Q: The target is a bacterial MnmC-like methyltransferase domain-containing protein: MKSFKIDQVLTDDGSFTIRHPVYDEEFHSKTGARRETLELYMKASGYSEHLQNCHNPIGILDVGLGLGYNALMTIEFWMQSPGLTDLHMLSLEHTEALVEALTDPETAWKEGWSHEWKLWSQELKKNSASHWSCKLTHPLTGKTLYWSTQVGDARDANFEGCAFDFIWQDAFSSKKNPELWTPEWFSKIARASKPEVSLVTYSVARLVRDNLEAATWKQGRSVLRGLLLLTSRPSSRRPRAGAEAAAAGRAFGRRSSRPAPRGA

The starting nanobody, numbered sequentially, is: EVQVVESGGGLVQPGGSLRLSCAASGFTTSFSKLMLGWYRQAPGNQHERVAIISTNGNTWYPDSVKGRFTISRDNAKNTGYLQMNSLKSEDTAVYYCAAEVLTPLGIVYWGQGTQVTVSS

In silico complex, binder last:
Amino acid sequence: MKSFKIDQVLTDDGSFTIRHPVYDEEFHSKTGARRETLELYMKASGYSEHLQNCHNPIGILDVGLGLGYNALMTIEFWMQSPGLTDLHMLSLEHTEALVEALTDPETAWKEGWSHEWKLWSQELKKNSASHWSCKLTHPLTGKTLYWSTQVGDARDANFEGCAFDFIWQDAFSSKKNPELWTPEWFSKIARASKPEVSLVTYSVARLVRDNLEAATWKQGRSVLRGLLLLTSRPSSRRPRAGAEAAAAGRAFGRRSSRPAPRGA
Amino acid sequence: EVQVVESGGGLVQPGGSLRLSCAASGFTTSFSKLMLGWYRQAPGNQHERVAIISTNGNTWYPDSVKGRFTISRDNAKNTGYLQMNSLKSEDTAVYYCAAEVLTPLGIVYWGQGTQVTVSS
């Protein structure tokens, strides 16, 4: 297992990011990961409104955990919601060293984080070589967060028992990480999702839009330049009990390709 | 010292109204960052959540009180409120205010309770 060097990059908004050691690309672009940008993502996706109105457990696929900004903002909105519904979040991350760094209280990019974000990020525990998880109960409401992280090639992810309401498609660019912008990928995550699932991404590339359409995703409203909201509405979907009946979010299927130098 | 203190309970006729207050003090975190809730317990029953208000003002109510009870907060006064209208005999209980700082430890600070009695 190789130790990764993490090269920090100061962004235009004064936050920190890193260059990913495998994909050789900075997380979150140079515009940074300011709180107001993350909050807009949660509101524009419809997640904030869904939290107020839902009565069923909420399933979220976090494609590309990275530095954890999307995951922690997701948790924050859920923690602040007065609703009583459980949250099941599955994060996918290629590189275990990033998950280790996320849970480390000394990690530099967390310096500007709230006390709550720092504490929540430290709750993830390693269960196996490729699976991390935690369970947090909100004591005032009694609702529970089930957060799982699968480490390895996202295409090998085990979605058994999953039924996603929202997908954060924040993987690296199609030039650096092309395997997560294909019609096959978008079809796979659609099949693991509820009929009214929303996929949100900052990518506006024509190839990405074409691949989403080929995988039966419909473009929804665009609320900001560079932010797409999409829904899946397959015309001949065969309902299977596994995808809808289980909102538990399974993180521990042994579907590992062990991380290889190329990232599996 | 962290404290949460309820007031405003009392005896009221069916169909009447009461307003409970929840004064919070001693928190190192700003009151605006607390999630607040009201719970009640009648003799022989478990605690029941009757209202929750988030830091951004969003609210939750169970069906048993929805439309009759309103939770609110005044962050400038470090005070939460429960407005109870159209009271029924089954609303008779001790009412507790609860405040929580959103941390993984999830410590909830409870008041001592205030009695509400709806006499028929």

A: All structures and binding outcomes here are computed predictions, not measurements.

Q: Would T103S with P104D, in the binder's CDR3, help or hurt the interaction?

A: Help, by prediction. T103 rests against target L119, and P104 against target L119, W120 and E123. After the edits, S103 meets target H115 and E116, hydrogen-bonding to H115 through its backbone, while D104 has no lasting contact. Binder L105 takes over L119, and binder L102 leaves target M79 and Q80. Removing the rigid proline may let the loop resettle along the helix, though neither edit is tested alone. The variant becomes the current lead.

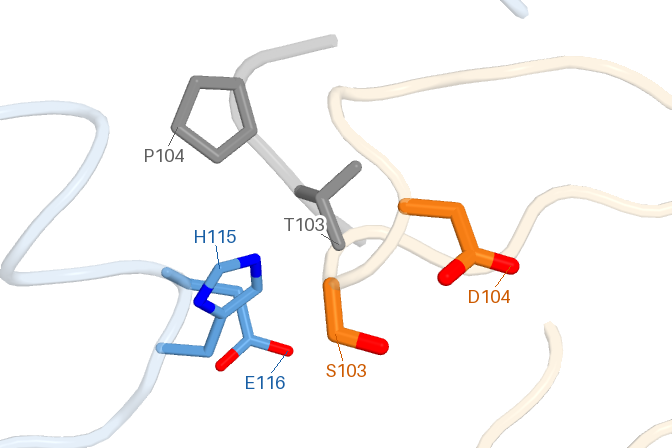
T103S and P104D near target H115 and E116, with old side chains gray, new ones orange and target residues blue. The close-ups each come from a single predicted structure, whose polar contacts are dashed; the text goes by what most predictions agree on, which may be fewer bonds.

Q: How do you rate M35N with I107F?

A: Harmful to predicted binding, most likely. M35, in CDR1, lies against target Q80 and L140, while I107, in CDR3, grazes target P139. The variant has no reliable placement. Short, polar asparagine may suit the leucine poorly, but the larger phenylalanine could also be responsible.

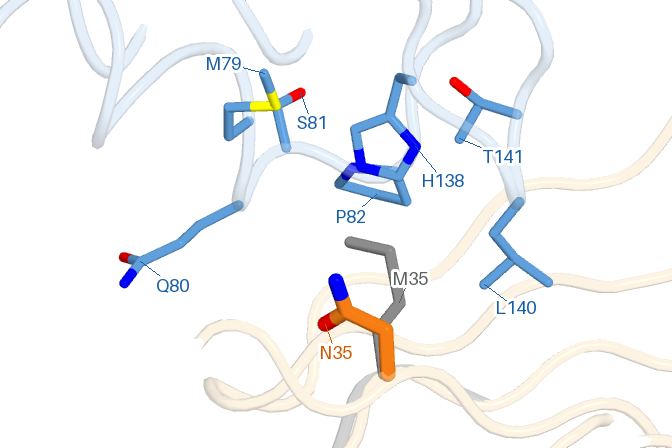
M35N overlaid on the earlier pose, near target Q80, H138 and L140.

Q: Is binding better after G37N, or not?

A: It is predicted to be far worse. G37, in CDR1, only brushes target L140, and with asparagine no convincing complex emerges. There may be little room for a side chain here.

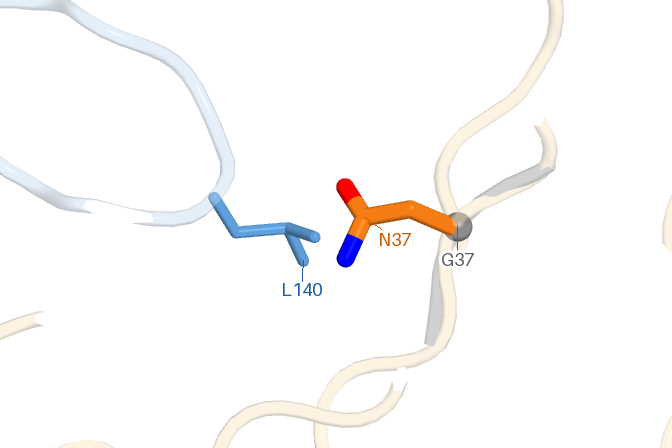
G37N overlaid on the earlier pose, beside target L140.

Q: Would G37W be preferred over the current lead?

A: No, the current lead is expected to bind far better. Tryptophan could offer target L140 a hydrophobic surface, yet the binding geometry is again uncertain. With polar and aromatic replacements both failing, the likely need is glycine's small size or backbone freedom.

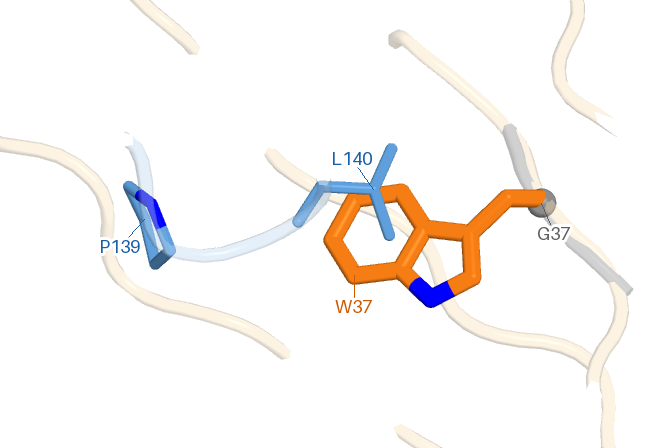
G37W overlaid on the earlier pose, beside target P139 and L140.

Q: Is the variant with W60Y and G106W worse at binding than the current lead?

A: Yes, worse as modelled. W60, in CDR2, covers target P82, G83 and L84, and G106, in CDR3, just reaches target P139. The variant cannot be placed with confidence. A smaller ring at 60 or new bulk at 106 could be the cause.

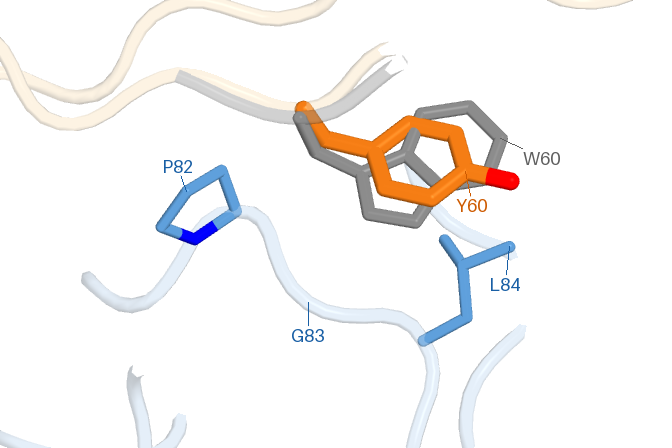
W60Y with target P82, G83 and L84.

Q: What's the verdict on M35N with A98W?

A: Unfavourable, with much weaker predicted binding and no dependable pose. The methionine touching target Q80 and L140 is removed again, while A98, a CDR3 residue at the fringe of L140, becomes much larger. Crowding near that leucine is plausible, but the effects cannot be separated.

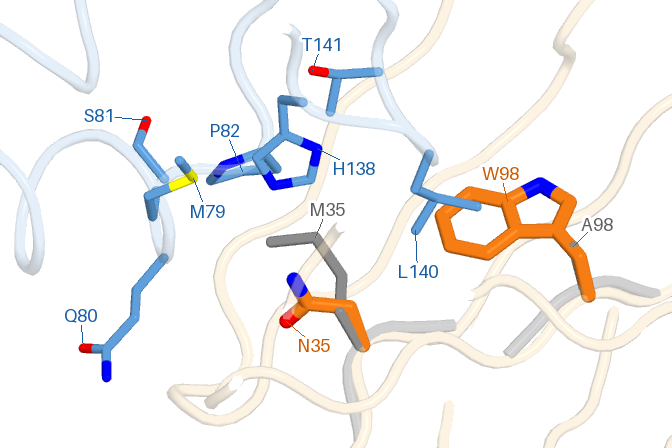
M35N and A98W overlaid on the earlier pose, near target Q80, H138 and L140.

Q: Would M35Y with T55G help or hurt?

A: Hurt badly, the prediction says, leaving no clear binding arrangement. A rigid tyrosine may not fit between target Q80 and L140 as flexible methionine does. Glycine also removes T55's light touch on Q80 and could loosen CDR2.

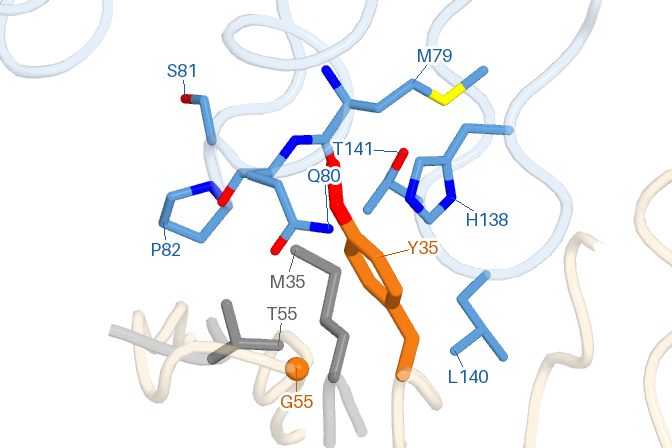
M35Y and T55G with target Q80, P82 and L140.

Q: How would you rate N58L with E100A?

A: Most likely beneficial, with a large predicted gain. In CDR2, N58 hydrogen-bonds to target Q52 and touches target P82, whereas L58 nestles against both. In CDR3, A100 gives up glutamate's hydrogen bond to target H138 but still contacts target P139 and L140. Binder L102 also regains target M79. Nonpolar side chains may suit these surfaces because burying polar groups, especially a charge, can cost more than their hydrogen bonds repay. Both edits enter the current lead and share the credit.

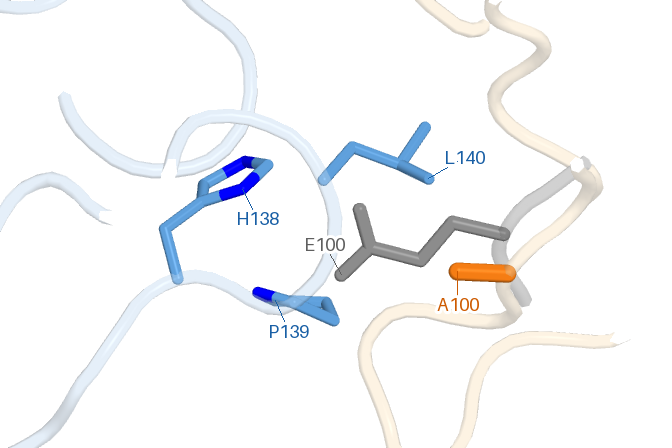
E100A with target H138, P139 and L140.

Q: Is binding better after I52V with T55A?

A: No, it is modelled as worse. I52, in CDR2, spans target P82 and T141, but the shorter valine reaches only P82. A55 loses threonine's faint contact with target Q80. Binder L102 gains target P139, apparently too little to compensate.

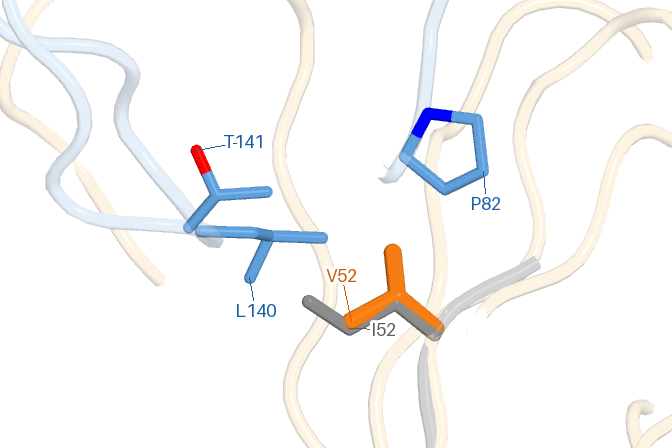
I52V with target P82, L140 and T141.

Q: Would L36I with W60Y be preferred over the current lead?

A: No; neither is predicted to bind better, so the current lead stays. Either residue at CDR1 position 36 only skims target L140. Y60 keeps target P82 and L84 while losing G83. Tyrosine thus seems tolerable, which casts suspicion on G106W in the earlier trial, although the lead has since changed.

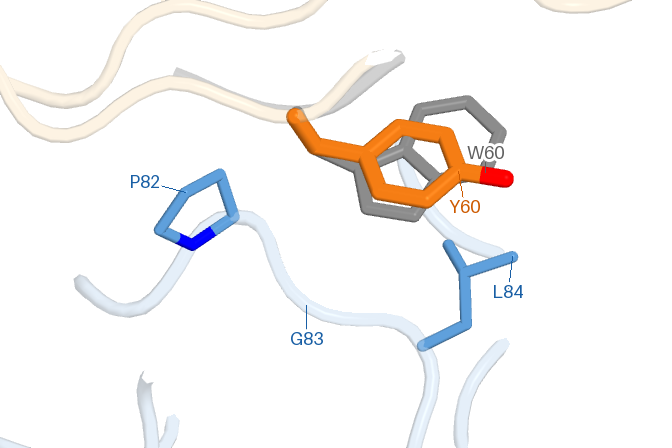
W60Y beside target P82, G83 and L84.

Q: Is the variant with T59L and V108F a worse binder than the current lead?

A: Yes, it is computed to be worse. Position 59, in CDR2, stays at the edge of target P82. In CDR3, F108 contacts target P139 and L140 as valine does, but the binder shifts and its W60 loses target G83. The ring may need more room than this spot offers.

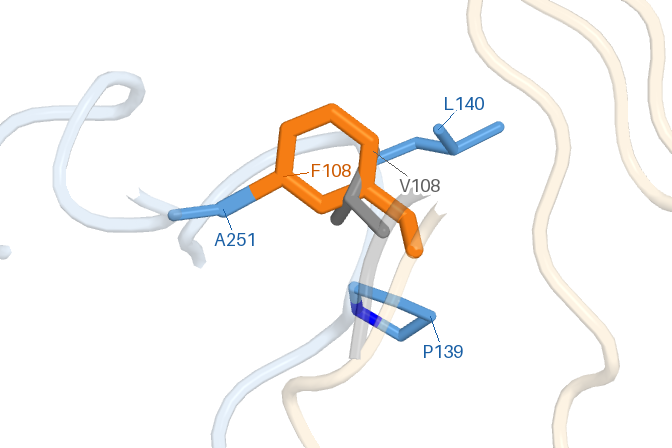
V108F with target P139, L140 and A251.

Q: What's the verdict on V108A?

A: Favourable: predicted binding improves, and the edit joins the current lead. Alanine keeps target P139 but lets go of L140. Binder S54 also loses its hydrogen bond to the target Q80 backbone, and binder W60 loses target G83. These losses don't explain the gain, though relief of crowding would fit both this result and the phenylalanine one.

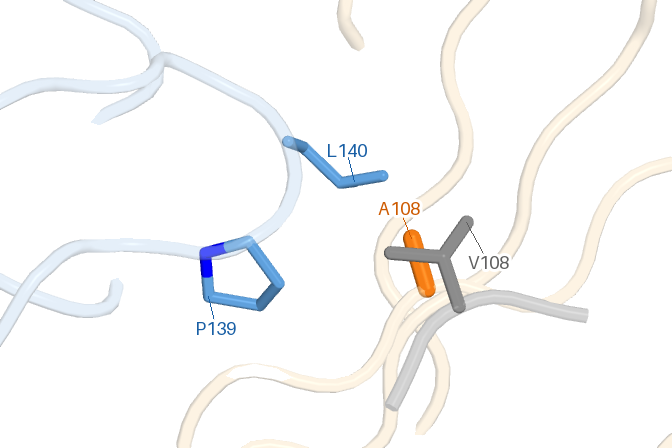
V108A with target P139 and L140.

Q: Would A100I with G106N help or hurt?

A: Hurt, by a wide predicted margin. I100 touches target P139 and L140 just as alanine does, and N106 brushes P139 but no longer target T137. Binder L105 picks up target M79 and L136, while binder L102 loses target Q80. This suggests a rearranged CDR3, perhaps from branching at 100 or the loss of glycine's flexibility.

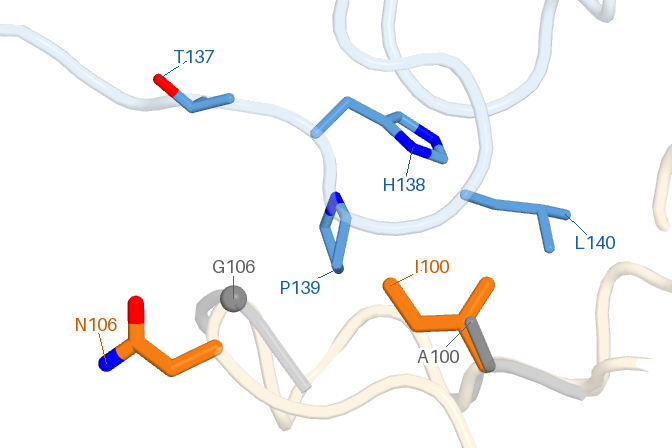
A100I and G106N with target T137, H138, P139 and L140.

Q: How do you rate S54N?

A: Neutral for predicted binding, most likely, and it is not kept. S54, in CDR2, lightly touches target Q80 and P82, while asparagine hydrogen-bonds to the Q80 backbone. Binder W60 regains target G83, but binder M35 loses Q80, so the changes may cancel.

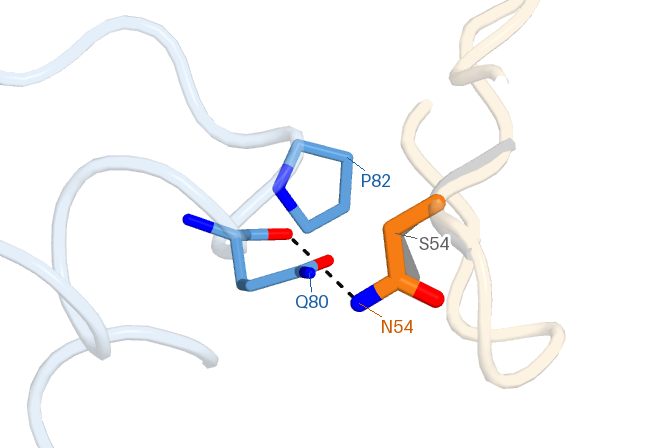
S54N with target Q80 and P82.

Q: Is binding better after T28S, or not?

A: Not better; essentially unchanged in the model. Neither side chain at this CDR1 position holds a contact with the target, and the current lead stands.

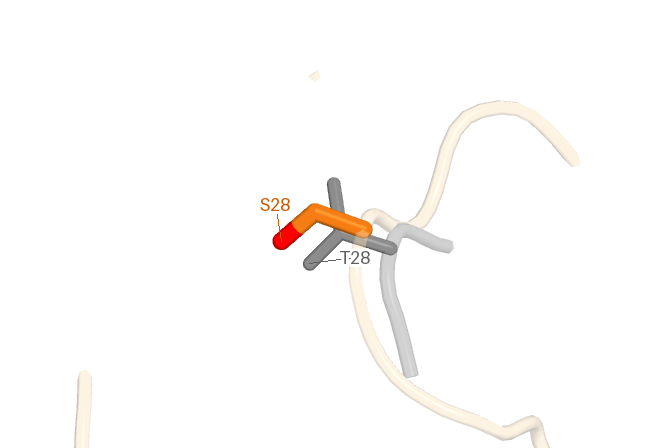
T28S, with no target residue near enough to draw.

Q: Would I52V with L102Y be preferred over the current lead?

A: No, the current lead is predicted to bind far better. V52 again loses target T141. In CDR3, L102 sits against target M79, Q80 and H138. Tyrosine keeps the first two, trades H138 for target E116 and W120, and hydrogen-bonds to Q80, while binder T55 loses its own bond to Q80. Tyrosine may disturb a snug fit, though the valine could account for some of the loss.

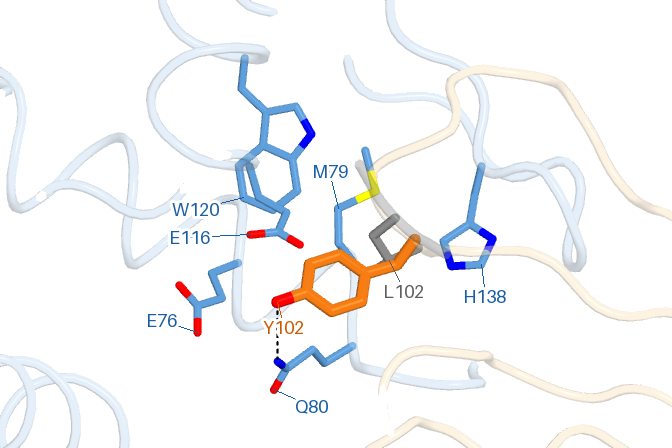
L102Y with target M79, Q80, E116, W120 and H138.

Q: Which design is best overall?

A: The one carrying N58L, E100A, T103S, P104D and V108A, with a confidently modelled interface and far better predicted binding than the start: EVQVVESGGGLVQPGGSLRLSCAASGFTTSFSKLMLGWYRQAPGNQHERVAIISTNGLTWYPDSVKGRFTISRDNAKNTGYLQMNSLKSEDTAVYYCAAAVLSDLGIAYWGQGTQVTVSS

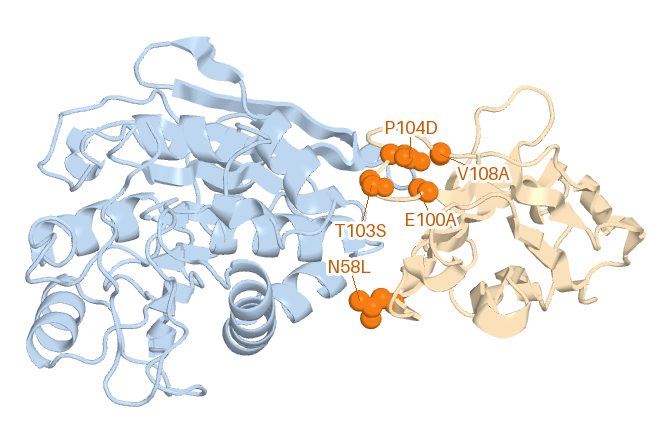
The final complex, with the target pale blue, the binder pale orange and side chains that differ from the start as orange spheres.

Q: What does this target want from a binder?

A: The predictions favor small side chains around the target's P139 and L140 loop: binder G37, A100 and A108, and possibly A98 and G106. Only positions 37 and 108 have single-edit evidence. Hydrogen-bond donors hold that loop's backbone, with framework Y39 bonding to target L140, and R49 to target L140 and T141.

Around target P82, they favor hydrophobic cover from binder I52, L58 and an aromatic ring at 60. Binder M35 and L102 supply aliphatic packing against target Q80 and H138, and binder T55 adds a hydrogen bond to Q80. Binder S103 and L105 meet the target helix from H115 to E123.

The predictions argue against bulk near target L140 and, less certainly because those edits are paired, against shortening binder I52 or replacing M35 or L102. An added contact or hydrogen bond does not by itself mean better predicted binding.